# Nanobody mutations against the Semaphorin-3A Ig-like domain

The target is the Ig-like C2-type domain of mouse Semaphorin-3A: PSLEERIIYGVENSSTFLECSPKSQRALVYWQFQRRNEDRKEEIRMGDHIIRTEQGLLLRSLQKKDSGNYLCHAVEHGFMQTLLKVT

The starting nanobody, numbered sequentially along the chain: QVQLQESGGGLVQAGGSLRLSCAASRSLSSGWYMNWYRQPPGMQRELVATITSYDETIYADSVKGRFTISRDRARNTVYLQMNSLKPEDTGVYYCNAFRLNEYGNGAEQYWGQGTQVTVSS

Predicted starting complex, target first:
Amino acid sequence: PSLEERIIYGVENSSTFLECSPKSQRALVYWQFQRRNEDRKEEIRMGDHIIRTEQGLLLRSLQKKDSGNYLCHAVEHGFMQTLLKVT
Amino acid sequence: QVQLQESGGGLVQAGGSLRLSCAASRSLSSGWYMNWYRQPPGMQRELVATITSYDETIYADSVKGRFTISRDRARNTVYLQMNSLKPEDTGVYYCNAFRLNEYGNGAEQYWGQGTQVTVSS
Repeated sequence: PSLEERIIYGVENSSTFLECSPKSQRALVYWQFQRRNEDRKEEIRMGDHIIRTEQGLLLRSLQKKDSGNYLCHAVEHGFMQTLLKVT
Repeated sequence: QVQLQESGGGLVQAGGSLRLSCAASRSLSSGWYMNWYRQPPGMQRELVATITSYDETIYADSVKGRFTISRDRARNTVYLQMNSLKPEDTGVYYCNAFRLNEYGNGAEQYWGQGTQVTVSS
């Protein structure tokens, strides 16, 4: 396994970027979010505040509720590998 | 268990259009990505288009602007509208449903049996 773990600090009402770029450009990146103190993870809904890019995930207008674990999974040919966990 | 059945494939001239359908045997709840893959002759299967559980669409660069993925939740069906077809679009097109479990440590997925698309020059 090649899981990378990072801690990224955000400033309330600003933006931060969660870098995740699998080597294969054919891989689909699946993002999950885990609230603190919960085992359950959920699919991230993209929109004006959370923007999917080819290089990662842009979090805009950060609030305290955005704190938690962000997981980046690369899916290629139906095989999944978790590449990144951000706290 | 979920069964996925593709339809709509066939022979079409370059520049033409086809609409593929993928019917699921039951409703898929939130968290499911629906994907179209294709396998060109003699090549590996490649991702073509994805629609997320929130209806965000993602396309391979080779098909952007020409293909459109969509979903009819009432009919449990995902579509791939293919316009401006080229001979290099020839291949077997597979429908795929993919979902990470809520603990992020495993995945559930289903594959259709595939539908042939042949684009003649």

All structures and effects on binding below were computed from a model's assessment of the interface, and none were measured.

## Y33L + T50Y + E56Y + E102Y

Nanobody Tyr33 touched target Leu28, Tyr30 and Glu43 and hydrogen-bonded to Arg52, while Thr50 rested on target Leu28. Glu56 and Glu102 formed salt bridges with target Arg52 and Arg40, respectively.

The variant was predicted to diminish binding sharply and was dropped. It had no reliable modelled placement, so losing both salt bridges is only one possible cause.

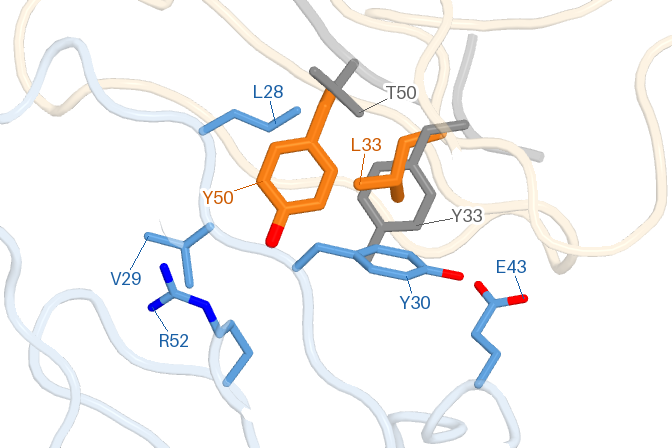
Y33L and T50Y near target Leu28, Tyr30, Glu43 and Arg52, with old side chains gray, new ones orange and target residues blue. Only one of the repeated predictions is pictured each time, with dashes for its possible hydrogen bonds; the text counts only contacts that most of the models share.

## F98L + A107Y

In CDR3, Phe98 lay against target Tyr30 and Val75, and Ala107 had no consistent contact.

A large predicted boost to binding made this the parent sequence. Leu98 kept the Tyr30 contact, while Tyr107 found no stable partner. Elsewhere, nanobody Leu47 reached target Leu28, Tyr103 reached target Arg40, and Gly104 took over Tyr103's backbone hydrogen bond to target Lys41. The smaller leucine may have let the loop settle better, although neither mutation was tested alone.

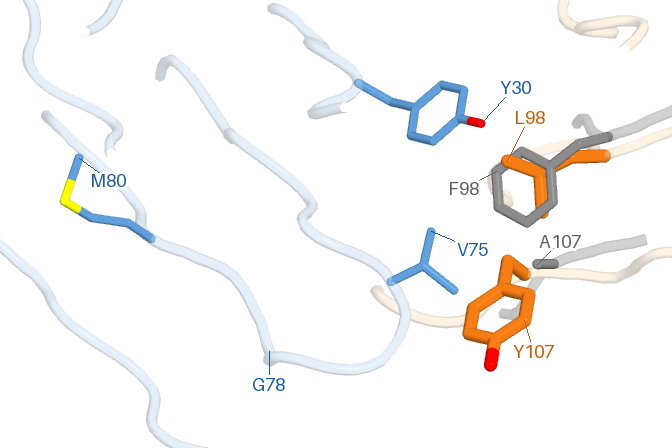
F98L and A107Y near target Tyr30, Val75 and Met80.

## Y33R + T50D + E102R + N105H

Tyr33 contacted target Tyr30 and Glu43, Thr50 met target Leu28, Glu102 paired with target Arg40, and Asn105 touched target Phe79.

Together, the mutations were predicted to diminish binding greatly and were discarded. Asp50 and His105 kept their neighbors. Arg33 gained a salt bridge to Glu43 but sat near target Arg52, and Arg102 faced Arg40. Repulsion between these positive charges plausibly outweighed the new bridge.

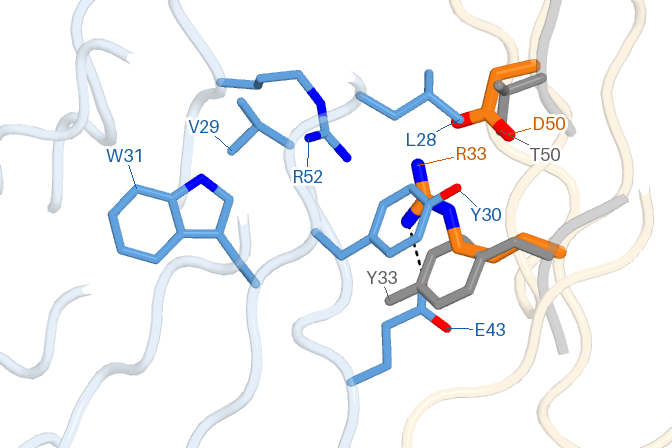
Y33R and T50D near target Leu28, Tyr30, Glu43 and Arg52.

## Y54W + E102Y + N105F

Tyr54 in CDR2 covered target Glu43, Ile44 and Arg45. Glu102 still bridged to target Arg40, and Asn105 touched target Phe79.

Predicted binding was essentially unchanged, so the parent sequence stayed. Trp54 touched only Arg45, while Phe105 added target Leu71. Tyr102 gave up the salt bridge but lay along Arg40 and kept the backbone pairing with target Lys41. That bridge therefore seemed replaceable, though gains and losses may have cancelled.

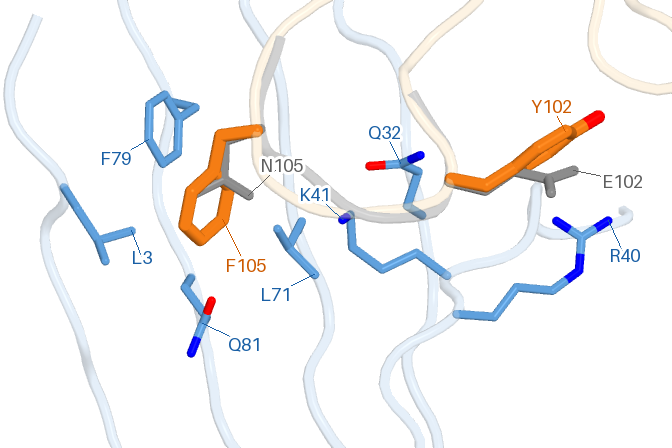
E102Y and N105F near target Arg40, Lys41, Leu71 and Phe79.

## S53R + E102D

Ser53 hydrogen-bonded to target Glu43, and Glu102 both lay along target Arg40 and paired with its charge.

This pair was rejected, as it was predicted to diminish binding strongly. Arg53 formed a salt bridge with Glu43. The shorter Asp102 kept its bridge but lost the packing against Arg40, as did nanobody Tyr103. Close side-chain fit around Arg40 may matter more than charge pairing alone.

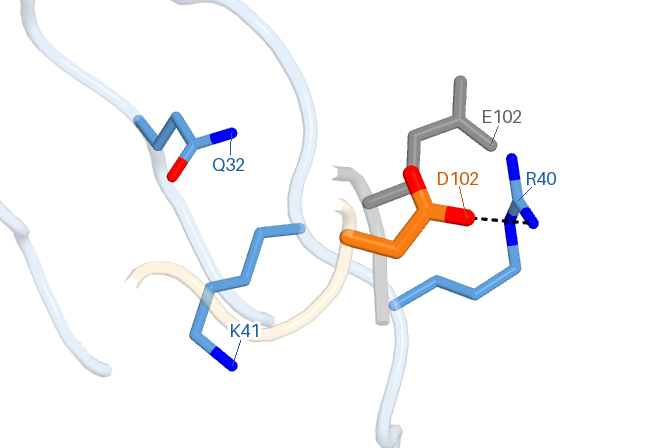
E102D near target Gln32, Arg40 and Lys41.

## G31P + S53D + Y54F + L98N

Gly31 only grazed target Glu43, to which Ser53 hydrogen-bonded. Tyr54 spanned target Glu43 to Arg45, and Leu98 met target Tyr30.

The combination was predicted to diminish binding severely and went no further. No dependable complex emerged. An aspartate beside Glu43, a rigid proline in CDR1 and a polar replacement for Leu98 were all possible liabilities.

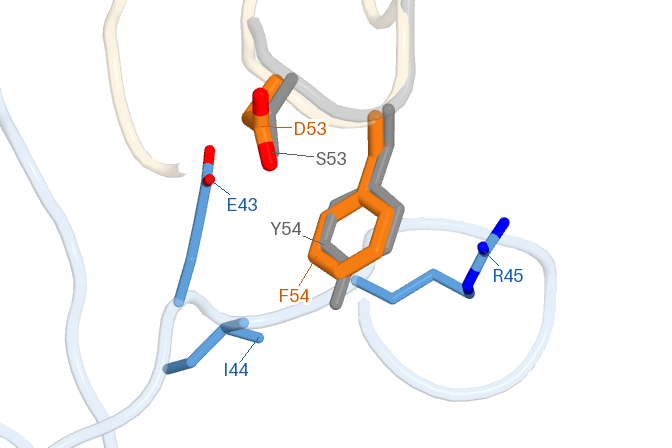
Y54F and S53D near target Glu43, Ile44 and Arg45.

## Y33N + Y54W + G104T

Tyr33 leaned on target Tyr30 and Glu43, Tyr54 covered target Glu43 to Arg45, and Gly104's backbone bonded to target Lys41.

These mutations were predicted to boost binding and were carried into the parent sequence. Asn33 retained Tyr30 and hydrogen-bonded to Glu43. Trp54 lay against Glu43 and Arg45 and bonded to the Glu43 backbone, while Thr104 preserved the Lys41 bond. Better hydrogen bonding around Glu43 was a likely contributor. Since Y54W had also appeared in a neutral variant, its value may depend on its neighbors.

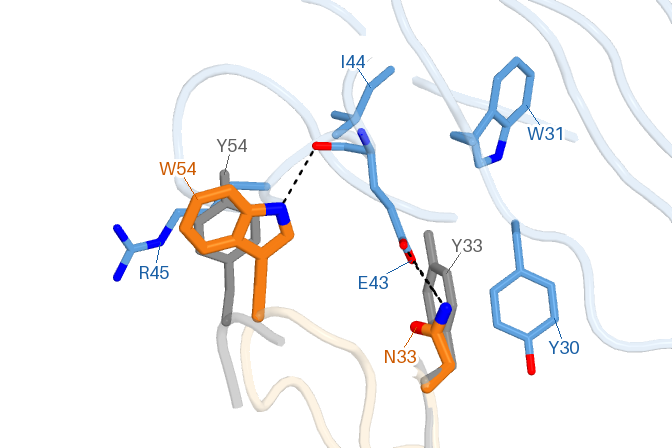
Y54W and Y33N near target Tyr30, Glu43 and Arg45.

## I58L + L98W + Y103W

Ile58 touched target Arg52, Leu98 sat against target Tyr30 and Val75, and Tyr103 rested on target Asp39 and Arg40.

The model could not place this variant with confidence, and it was predicted to diminish binding greatly, so it was set aside. Crowding by Trp98 would fit the earlier gain with a smaller residue there, but the other mutations could also be responsible.

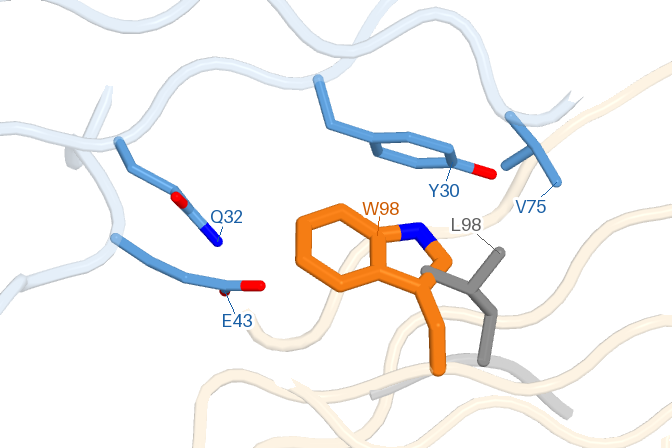
L98W near target Tyr30, Gln32, Glu43 and Val75.

## L98I + L100S + E102R

Leu98 contacted target Tyr30 and Val75, while Leu100 nestled among target Tyr30, Gln32, Glu43 and His73. Glu102 paired with target Arg40.

The changes were predicted to diminish binding and were not kept. Ile98 preserved its contacts, but Ser100 reached only Gln32, and Arg102 again put like charges together. Nanobody Ser53 also lost its bond to Glu43. An underfilled site at position 100 and repulsion at 102 were the likeliest costs.

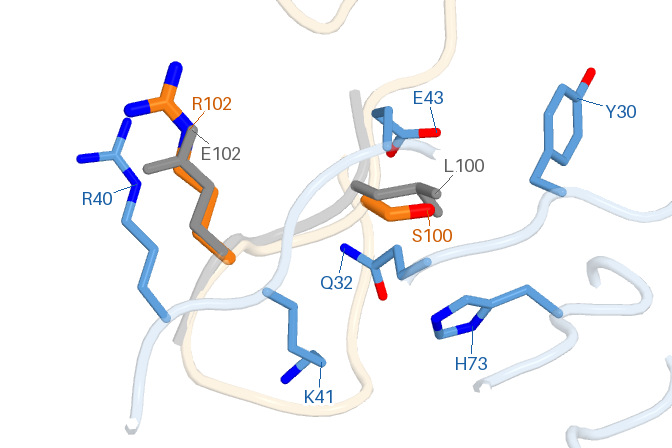
E102R and L100S near target Tyr30, Gln32, Arg40 and His73.

## W54Y + E56D

Trp54 lay over target Glu43 and Arg45. Glu56 touched target Met46 and formed a salt bridge with target Arg52.

With this pair predicted to diminish binding, the parent sequence stood. Tyr54 kept the bond to the Glu43 backbone and added target Ile44. Asp56 bonded to the Met46 backbone but lost Arg52, suggesting that glutamate's extra methylene was needed to reach the arginine.

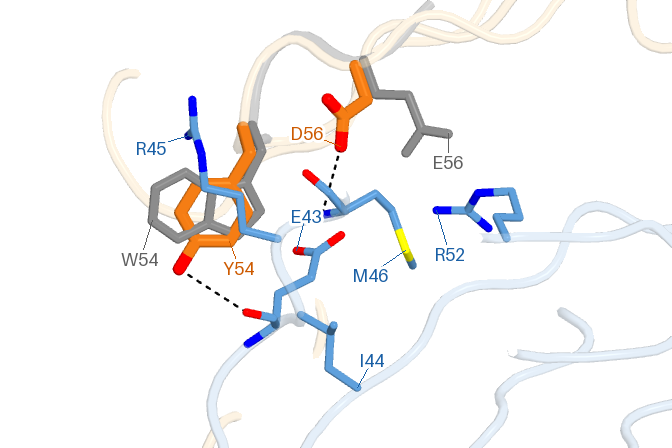
W54Y and E56D near target Glu43, Arg45, Met46 and Arg52.

## L100I + Y103I

Leu100 filled the space among target Tyr30, Gln32, Glu43 and His73, and Tyr103 covered target Asp39 and Arg40.

Predicted binding diminished steeply, and both mutations were discarded. Ile100 lost Glu43, and Ile103 had no lasting target contact. Hydrophobicity alone seemed insufficient: isoleucine branches close to the backbone and offers neither leucine's shape nor tyrosine's long, flat face.

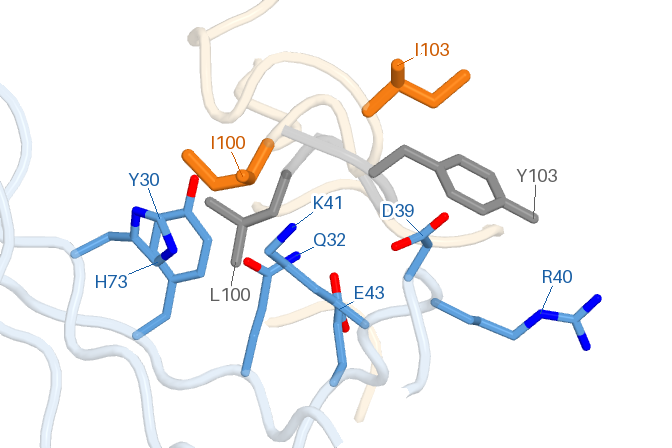
L100I and Y103I near target Tyr30, Asp39, Arg40 and Glu43.

## N33I + S53N + I58Y + Y107L

Asn33 and Ser53 both hydrogen-bonded to target Glu43. Ile58 met target Arg52, and Tyr107 by now touched target Val75.

This set was predicted to diminish binding heavily and was dropped. Its placement was too uncertain to read contacts from, though isoleucine's side chain could not have supplied Asn33's hydrogen bond.

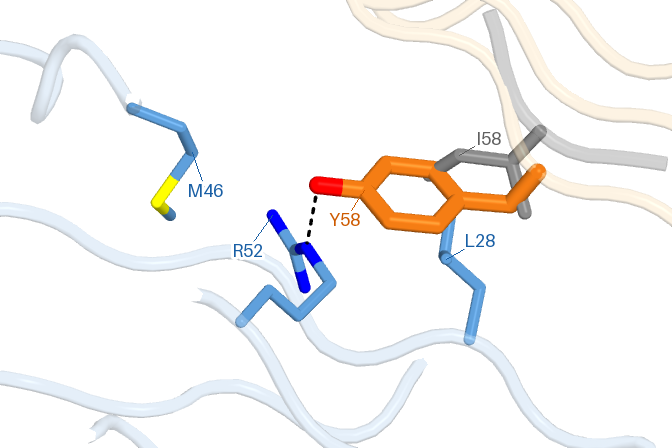
I58Y near target Leu28, Met46 and Arg52.

## T50I + S53H + N105S

Thr50 touched target Leu28, Ser53 bonded to target Glu43, and Asn105 lay against target Leu71 and Phe79.

The parent sequence was retained because the variant was predicted to diminish binding. Ile50 added target Tyr30 and His53 kept the Glu43 bond, but Ser105 lost Leu71. Nanobody Trp54 also lost its bond to the Glu43 backbone, and Glu56 no longer packed against target Arg52. The larger CDR2 residues may have nudged their neighbors out of place.

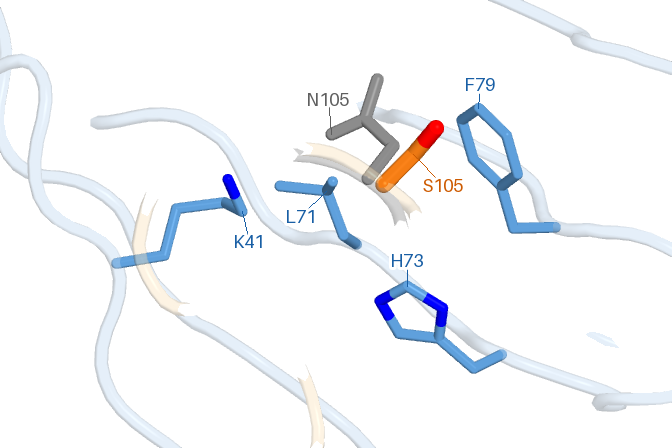
N105S near target Leu71, His73 and Phe79.

## T50V + L100Y + N101Y

Thr50 met target Leu28, Leu100 occupied its site beside target Tyr30 and His73, and Asn101's backbone bonded to target Gln32.

The mutations were predicted to diminish binding drastically and were abandoned. Adjacent tyrosines might have overfilled this part of the interface, but there was no trustworthy structure to check.

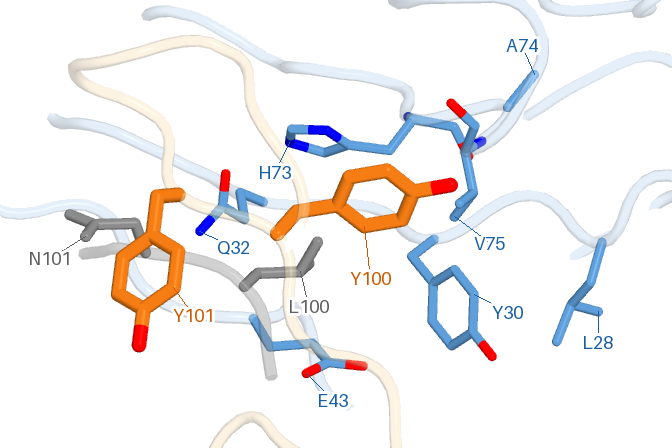
L100Y and N101Y, overlaid on the parent's pose, near target Tyr30, Gln32 and His73.

## I58E + L100T + Y103N + Y107D

Ile58 contacted target Arg52, and Leu100 sat between target Tyr30 and His73. Tyr103 covered target Asp39 and Arg40, and Tyr107 touched target Val75.

A steep predicted drop in binding ruled this variant out. Its binding mode was unresolved. Replacing hydrophobic and aromatic side chains with polar ones probably removed too much packing surface.

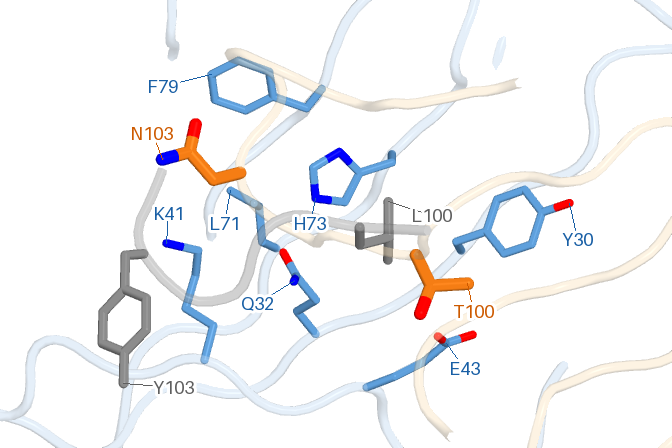
L100T and Y103N, overlaid on the parent's pose, near target Tyr30, Gln32, Lys41 and His73.

## G31Q + S53Y + W54F + Y103L

Gly31, Ser53 and Trp54 surrounded target Glu43, with Gly31 just brushing it. Tyr103 rested on target Asp39 and Arg40.

These changes, too, were predicted to diminish binding sharply and were left behind. The model settled on no clear arrangement. Added bulk near Glu43 and the loss of Tyr103's ring were both candidate explanations.

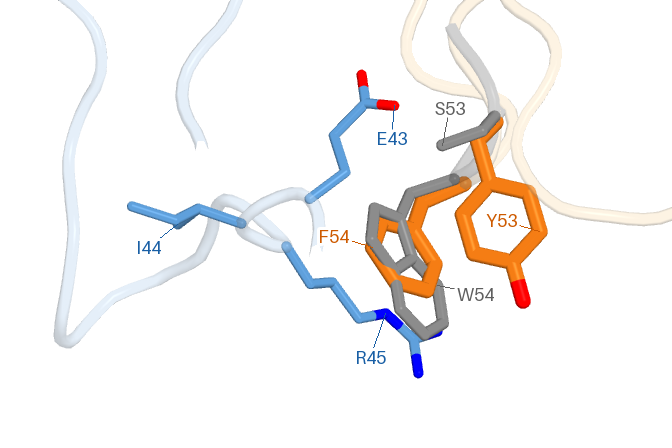
W54F and S53Y, overlaid on the parent's pose, near target Glu43, Ile44 and Arg45.

## S30K + T50D + I58R + R99K

Ser30 and Arg99 had no regular target contacts. Thr50 touched target Leu28, and Ile58 touched target Arg52.

The variant was predicted to boost binding and became the parent sequence. Asp50 kept Leu28 and gained packing and a hydrogen bond with target Tyr30. Arg58 bonded to the backbone of target Val29, and nanobody Tyr107 to that of target Glu76. Lys99 made no steady contact.

The new bonds apparently outweighed having Lys30 near target Arg40 and Arg58 near Arg52. T50D had earlier appeared in a much poorer variant without the Tyr30 bond, so its contribution may depend on context.

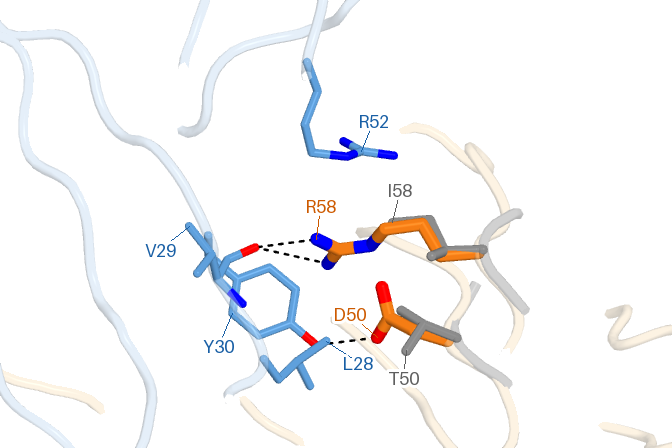
I58R and T50D near target Leu28, Val29, Tyr30 and Arg52.

## The resulting design and what the predictions favor

The best design carried S30K + Y33N + T50D + Y54W + I58R + F98L + R99K + G104T + A107Y. It had a confidently modelled interface and was predicted to bind far better than the starting nanobody.

Its sequence: QVQLQESGGGLVQAGGSLRLSCAASRSLSKGWNMNWYRQPPGMQRELVADITSWDETRYADSVKGRFTISRDRARNTVYLQMNSLKPEDTGVYYCNALKLNEYTNGYEQYWGQGTQVTVSS

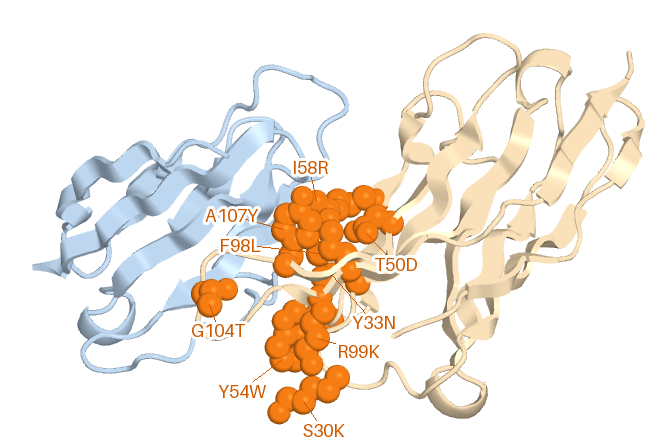
The whole final complex, with the target pale blue, the nanobody pale orange and side chains that differ from the start as orange spheres.

Mutations always came in groups, so preferences at single positions remain inferences. Around target Tyr30, the predictions favored leucines at nanobody positions 98 and 100, with Asn33 and Asp50 alongside. At target Glu43, they favored neutral hydrogen-bond donors: small ones at nanobody positions 33 and 53, and an aromatic one at 54.

The target's arginines suited side chains long enough to lie against them. Nanobody Glu56 reached target Arg52, while Tyr103 and either glutamate or tyrosine at 102 covered target Arg40. Backbone bonds from CDR3 to target Gln32 and Lys41 appeared worth preserving, as did Arg58's bond to target Val29 and the contacts of Asn105 and Tyr107 with target Leu71, Phe79 and Val75.

The predictions argued against shortening nanobody Glu56 or Glu102, placing arginine at 102, and replacing Ser53, Leu100 or Tyr103, since every variant that did so fared worse. Nearby like charges were sometimes tolerated, and an added salt bridge never sufficed to improve predicted binding.